Mutating a nanobody against a DUF86 domain-containing protein

The target is a DUF86 domain-containing protein from unclassified Planctomycetota.

Target sequence: MVNQEIITRLFSLLNQYLSELKAEQQITWDDFSKGVKFKRYIERTLQMAIEVCFDAGNHIISDEGWPEAKTNREIFVRLSEKRVISASLLEDLLQMSSFRNRVVHDYADINPEVVFGILRNHLKDFESYISEILKWIESQN

Starting nanobody, numbered sequentially along the chain: QVQLQESGGGLVQAGGSLRLSCAASGSILDFNSAGWYRQAPGKQREFVAISLIFLTHYAGSVKGRFTISRDNAKNTVYLQMNSLEPEDTAVYYCNVNRGRDSYWGQGTQVTVSA

Every structure and every effect on binding described here is a computed prediction, not a measurement.

Q: In the binder's CDR2, Leu52 rests against target Ser12 and Leu55 against target Ser131. What does Leu52→Val + Leu55→Ser do?

A: The candidate is far less likely to bind, by the model, which finds no reliable placement for it. Shortening both side chains probably removes useful packing, though either could be responsible.

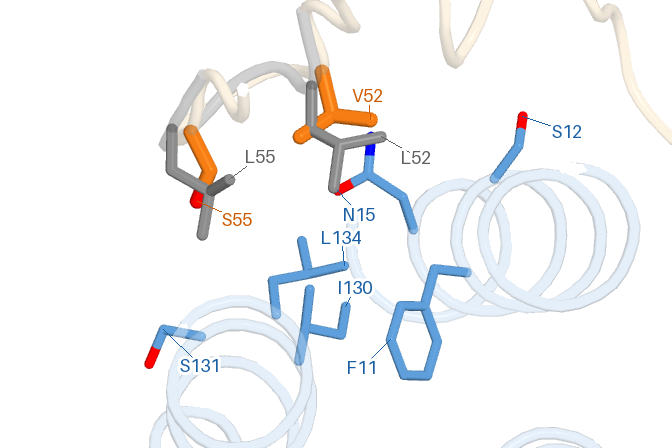
Leu52→Val + Leu55→Ser, overlaid on the earlier pose near target Ser12, Asn15 and Ser131, with old side chains gray, new ones orange and target residues blue. Dashes in these pictures mark polar contacts in a single prediction; some don't hold up in repeat predictions, and the text doesn't count them.

Q: What about Ile28→Leu + Leu52→Phe + Ile53→Asp + Arg100→Leu? Ile28 in CDR1 has no lasting contact, Leu52 meets target Ser12, Ile53 grazes target Asn15 and Ser19, and Arg100 in CDR3 lies against target Leu13.

A: This comes out ahead in the prediction and becomes the running best. Phe52 spreads across target Phe11, Ser12 and Asn15, Asp53 hydrogen-bonds to Asn15, Leu100 keeps the Leu13 contact, and Leu28 stays uninvolved. The broader ring and new polar bond are plausible contributors, but no single mutation can take the credit.

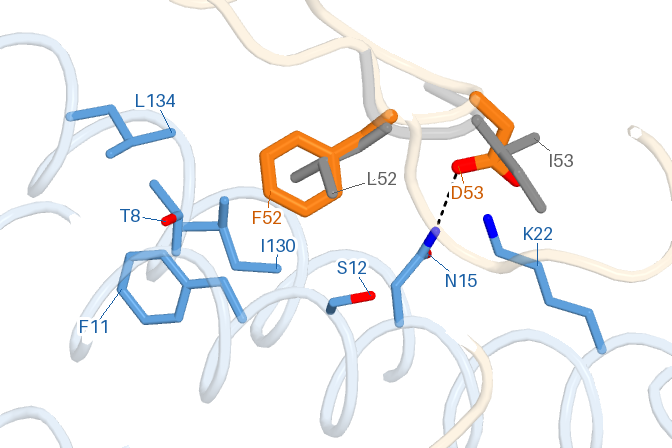
Leu52→Phe + Ile53→Asp, with target Phe11, Ser12, Asn15 and Lys22.

Q: Phe52 now covers target Phe11, Ser12 and Asn15, while the binder's Tyr58 only brushes target Glu138. How does Phe52→Trp + Tyr58→Phe fare?

A: The calculation disfavors it. Trp52 keeps those neighbors, reaches target Thr8 and Leu134, and hydrogen-bonds to Ser12, while Phe58 stays peripheral. The added contacts do not explain the loss, although the bulkier ring may fit awkwardly.

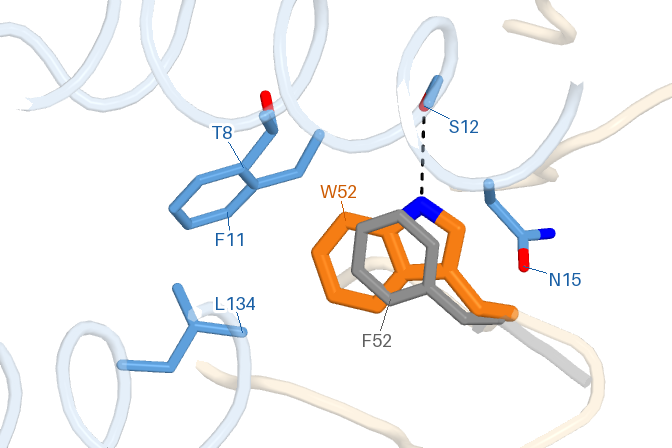
Phe52→Trp, with target Thr8, Phe11, Ser12, Asn15 and Leu134.

Q: Phe54 in CDR2 sits against target Asn15, Glu127 and Ile130. What happens with Phe54→His?

A: The modelled interface deteriorates. His54 gives up those contacts and only skims target Lys22, and the binder's Leu55 comes away from target Ser131. A smaller, more polar ring seems less able to hold this loop against the helices.

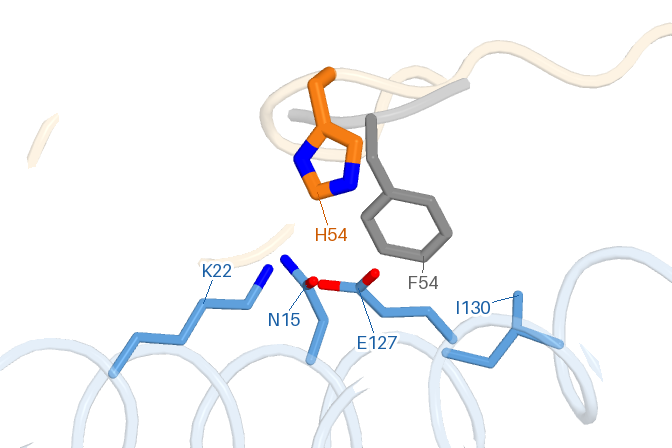
Phe54→His, with target Asn15, Lys22, Glu127 and Ile130.

Q: What does Ser33→Leu + His57→Tyr + Asn97→Lys + Leu100→Val do? Ser33 in CDR1 hydrogen-bonds to target Ser12, and His57 in CDR2 bonds to target Gln4 and Glu138 while touching Leu134. In CDR3, Asn97 lightly meets target Arg9 and Ser12, and Leu100 contacts target Leu13.

A: It falls far behind in the prediction, with no dependable complex. Crowding near target Ser12, a positive charge beside Arg9 and disruption of the histidine's bonds are all possible causes.

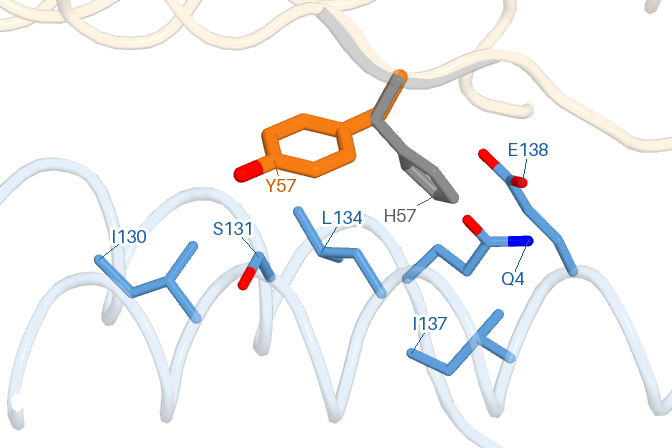
His57→Tyr, overlaid on the earlier pose near target Gln4, Leu134 and Glu138.

Q: Leu28→Ile + Phe52→Leu + Asp53→Ile + His57→Tyr restores three starting residues and replaces the histidine bonded to target Gln4 and Glu138. Leu28 has no stable partner, Phe52 covers target Phe11, Ser12 and Asn15, and Asp53 bonds to Asn15. What is the result?

A: It is predicted to be strongly deleterious, and the model cannot settle on a pose. The starting design docks with the three restored residues, so suspicion falls on Tyr57, which may be too long for the histidine's site.

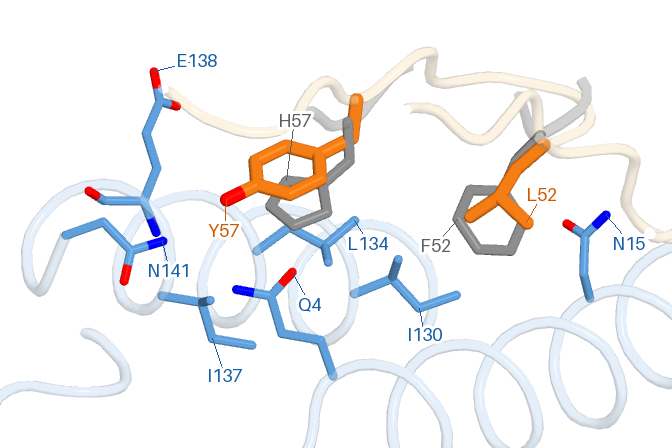
His57→Tyr + Phe52→Leu, with target Gln4, Asn15, Leu134 and Glu138.

Q: Tyr58, in CDR2, hardly reaches target Glu138. What does Tyr58→Phe do alone?

A: It is predicted to be neutral and is not kept. Phe58 is just as marginal, so the hydroxyl appears dispensable. This points to Trp52 as the cause of the earlier pair's decline.

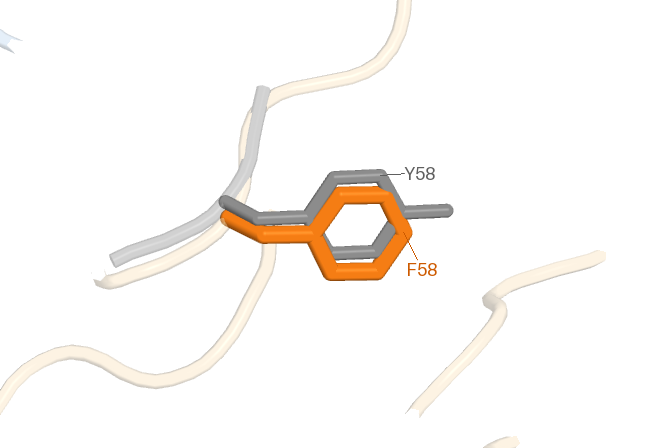
Tyr58→Phe, with no target residue close enough to be drawn.

Q: Ser33 bonds to target Ser12, and Asn97 lies at the fringe of target Arg9 and Ser12. How does Ser33→Leu + Asn97→Glu compare?

A: The modelled interface deteriorates sharply. Leu33 touches Ser12 without the hydrogen bond, and Glu97 forms no salt bridge with Arg9. The binder's framework Tyr37 loses target Glu5 and Thr8, and its Phe52 shifts from Ser12 toward target Ile130 and Leu134. Extra bulk may be pushing the binder out of position.

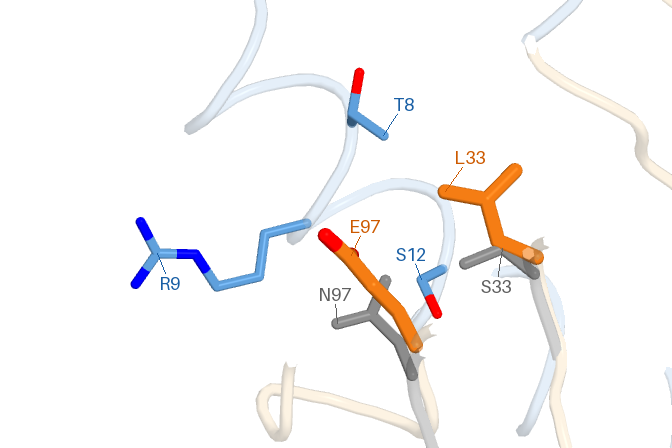
Ser33→Leu + Asn97→Glu, with target Thr8, Arg9 and Ser12.

Q: What follows from Leu29→Ser + Phe52→Leu + Asp53→Pro + Leu100→Arg? Leu29 in CDR1 makes no consistent contact, while the others engage the target's Phe11, Ser12 and Asn15 (Phe52), Asn15 (Asp53) and Leu13 (Leu100).

A: The prediction is about level, and the running best stays. Leu52 makes only glancing contact, but Pro53 rests on target Asn15 and Arg100 still reaches Leu13. New contacts from the binder's Asn32 and Ser33 to target Ser12, and from its Phe47 to target Thr8, may compensate.

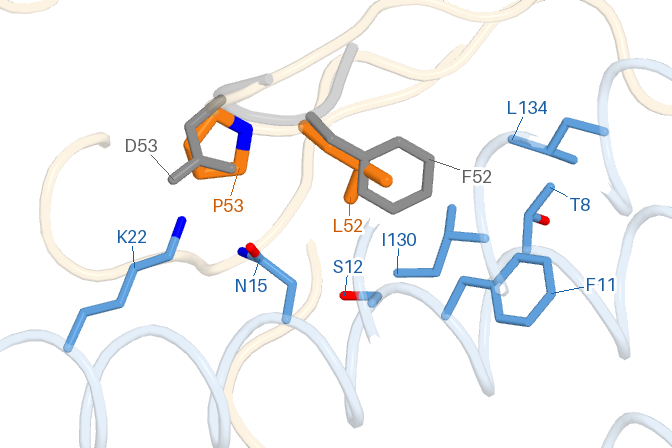
Phe52→Leu + Asp53→Pro, with target Phe11, Ser12, Asn15 and Ile130.

Q: With Phe52 lying over target Phe11, Ser12 and Asn15, what does Phe52→His do?

A: The calculation strongly disfavors it and yields no convincing pose. Since leucine can serve here, the site probably needs a nonpolar side chain of suitable size more than it needs a ring.

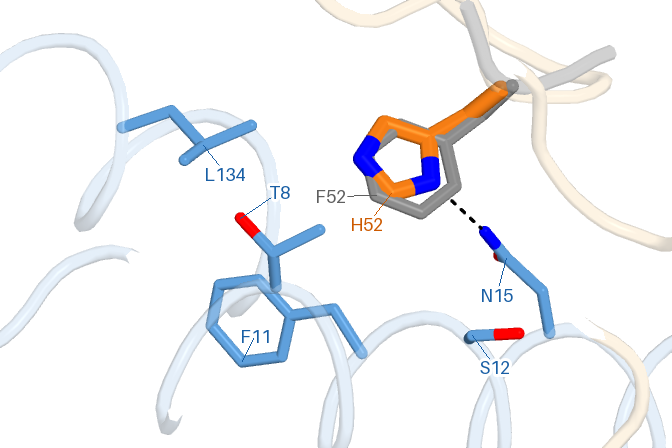
Phe52→His, with target Phe11, Ser12, Asn15 and Leu134.

Q: How about Ser33→Tyr + Ile50→Phe + Asp53→Thr + Leu55→Lys? Ser33 and Asp53 hydrogen-bond to target Ser12 and Asn15, respectively, while CDR2's Ile50 and Leu55 lean on target Thr8 and Ser131.

A: Binding becomes far less likely, by the model, and the placement is uncertain. Two new rings may overfill the space along the target helix, and Lys55 puts charge where leucine packed, but the effects cannot be separated.

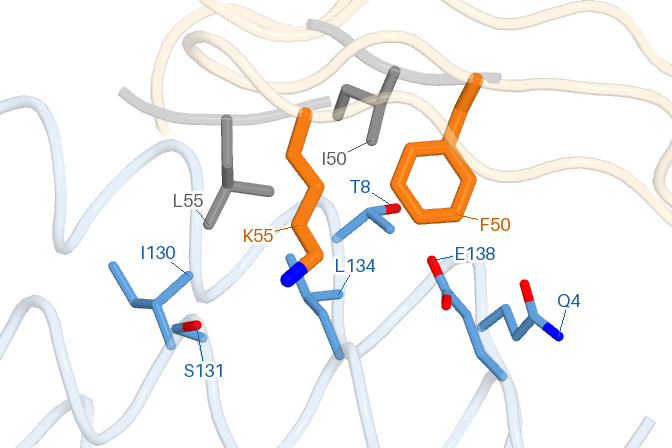
Ile50→Phe + Leu55→Lys, with target Thr8, Ser131 and Leu134.

Q: Asn97 in CDR3 only grazes target Arg9 and Ser12. What does Asn97→Leu do?

A: The modelled interface improves, giving a new running best. Leu97 packs against both residues, and the binder's Asn32 and Gly99 backbone gain hydrogen bonds to target Ser12. The binder's His57 trades its bond to target Gln4 for one to the Leu134 backbone. Leucine probably fills a gap beside the nonpolar stem of Arg9, seating the loop more snugly.

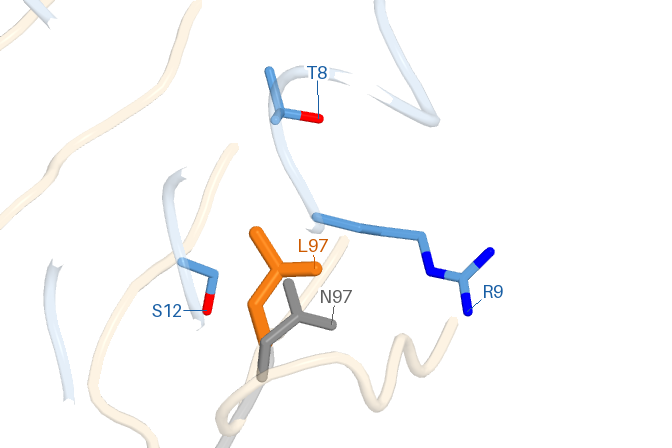
Asn97→Leu, with target Thr8, Arg9 and Ser12.

Q: The backbone of Gly99 in CDR3 hydrogen-bonds to target Ser12 and Gln16. What is the effect of Gly99→Tyr?

A: The candidate drops far behind in the prediction, without a trustworthy pose. Glycine likely lets the loop approach the helix closely, or bend in a way tyrosine cannot.

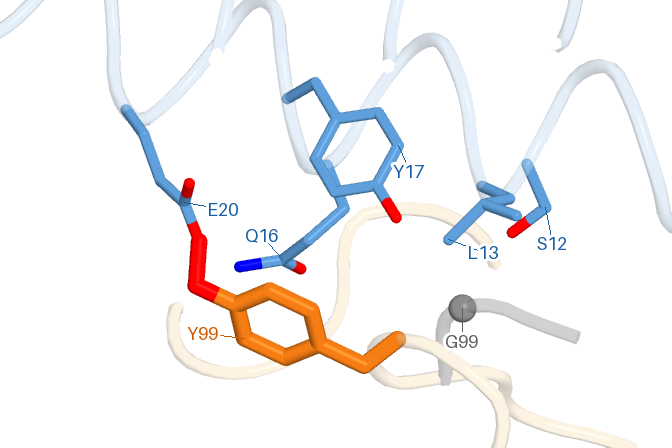
Gly99→Tyr, with target Ser12, Leu13 and Gln16.

Q: What about Leu29→Ala + Ala34→Val + Leu97→Gly + Leu100→Arg? The two CDR1 residues have no regular target partners. Leu97 meets target Arg9 and Ser12, while Leu100 now nestles among target Arg9, Leu10 and Leu13, its backbone bonded to Arg9.

A: This is predicted to be highly deleterious. Gly97 scarcely reaches Ser12, Arg100 retains only Leu13, and the binder's Asn32 and Gly99 lose their bonds to Ser12. Lost CDR3 packing is the likeliest explanation, though the CDR1 mutations could act indirectly.

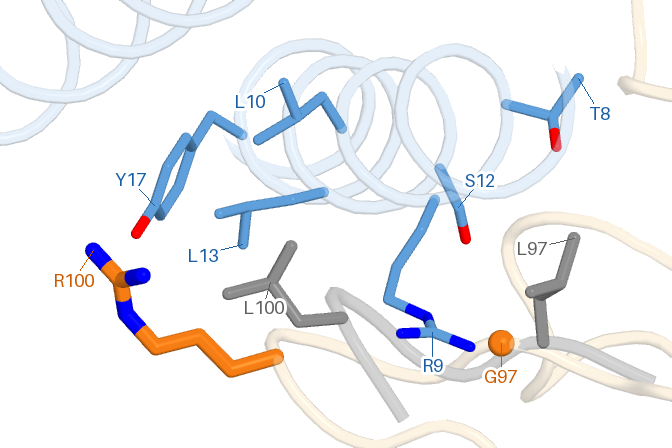
Leu97→Gly + Leu100→Arg, with target Arg9, Leu10, Ser12 and Leu13.

Q: Ser33 now only brushes target Ser12 and Asn15, and Thr56 in CDR2 has no lasting contact. How does Ser33→Ala + Thr56→Ile fare?

A: The calculation favors it, and it becomes the running best. Neither new residue steadily touches the target. Instead, the binder's Asp53 gains a salt bridge to target Lys22, and its Asn32 packs against target Ser12 and Gln16, giving up the bond to Ser12. The loops may have settled differently, but which mutation matters is unresolved.

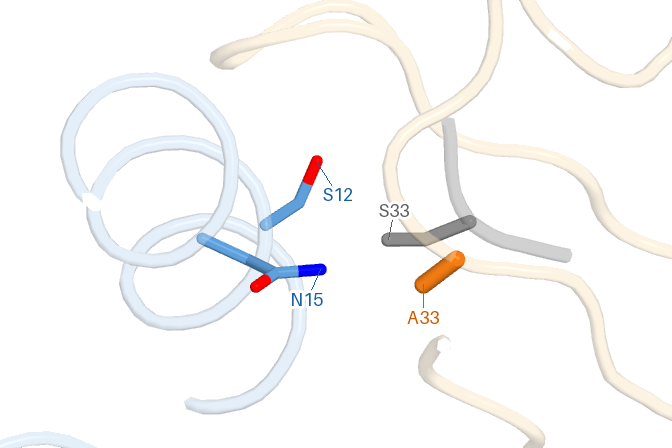
Ser33→Ala, with target Ser12 and Asn15.

Q: Arg98 in CDR3 makes faint contact with target Ser12 and Gln16. What happens with Arg98→Ser?

A: By the model, the candidate is less likely to bind. Ser98 is similarly marginal, yet the binder loses the bond from Gly99 to target Gln16 and the salt bridge from Asp53 to target Lys22. The arginine may support the loop's shape.

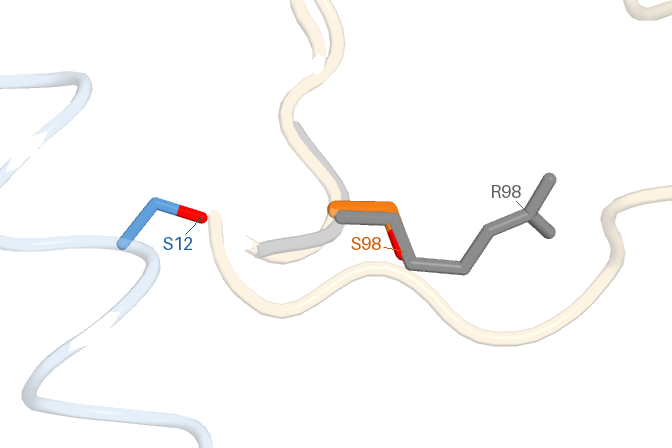
Arg98→Ser, with target Ser12.

Q: What does Phe52→Asp + Phe54→Tyr + Leu55→Gly + Gly99→Tyr do? The phenylalanines together cover target Phe11, Asn15, Glu127 and Ile130, Leu55 meets target Ser131, and Gly99 bonds to target Ser12 and Gln16.

A: The calculation heavily disfavors it and gives no credible docking. Gly99→Tyr was damaging alone and may suffice, so little can be learned about the others, although charge at position 52 probably adds to the problem.

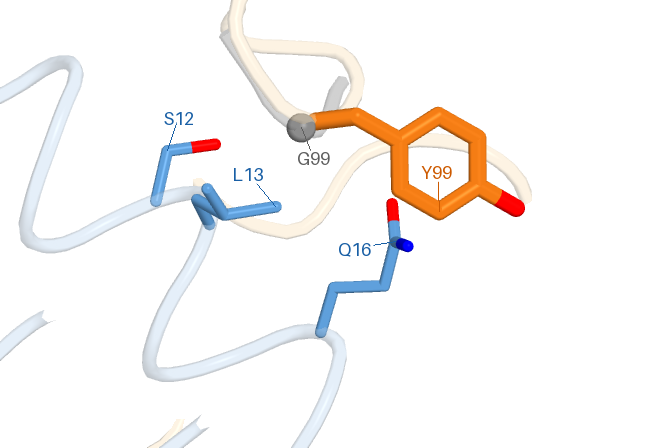
Gly99→Tyr, overlaid on the earlier pose near target Ser12, Leu13 and Gln16.

Q: Ser102 in CDR3 lies against target Arg9. What does Ser102→Thr do?

A: It comes out behind in the prediction. Thr102 makes only slight contact with Arg9, the binder's Leu97 moves from target Thr8 to Arg9, and the salt bridge to target Lys22 disappears. The extra methyl group may nudge the loop aside.

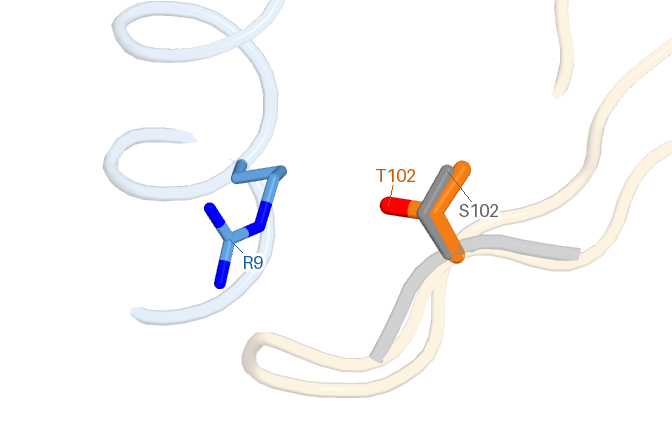
Ser102→Thr, with target Arg9.

The best design overall carries Ile28→Leu + Ser33→Ala + Leu52→Phe + Ile53→Asp + Thr56→Ile + Asn97→Leu + Arg100→Leu. It comes out far ahead of the start in the prediction, with a confidently modelled interface.

Final sequence: QVQLQESGGGLVQAGGSLRLSCAASGSLLDFNAAGWYRQAPGKQREFVAISFDFLIHYAGSVKGRFTISRDNAKNTVYLQMNSLEPEDTAVYYCNVLRGLDSYWGQGTQVTVSA

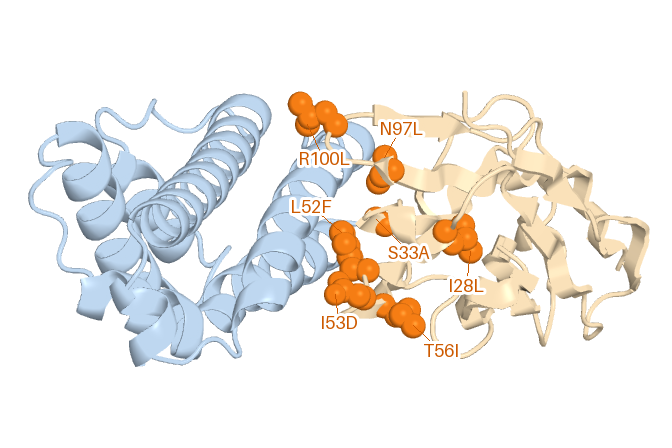
The final complex, with the target pale blue, the binder pale orange and side chains that differ from the start as orange spheres.

The predictions favor a binder that lays nonpolar side chains along this target's helices. In CDR2, that means Phe52 and Phe54 over target Phe11, Asn15 and Ile130, flanked by Ile50 on target Thr8 and Leu55 on target Ser131. In CDR3, it means Leu97 near target Thr8 and Ser12, the only gain traced to a single mutation, and Leu100 against target Arg9, Leu10 and Leu13.

Polar contacts complete the modelled interface: Asp53 with target Asn15 and Lys22, His57 with the backbone of target Leu134, framework Arg45 with target Glu5, and the Gly99 backbone with target Ser12 and Gln16. The calculations favor keeping Gly99, Arg98 and Ser102, and disfavor histidine at binder positions 52 and 54. Evidence from combined mutations also argues against tryptophan at 52, tyrosine at 57, bulk at 33 and charge at 97.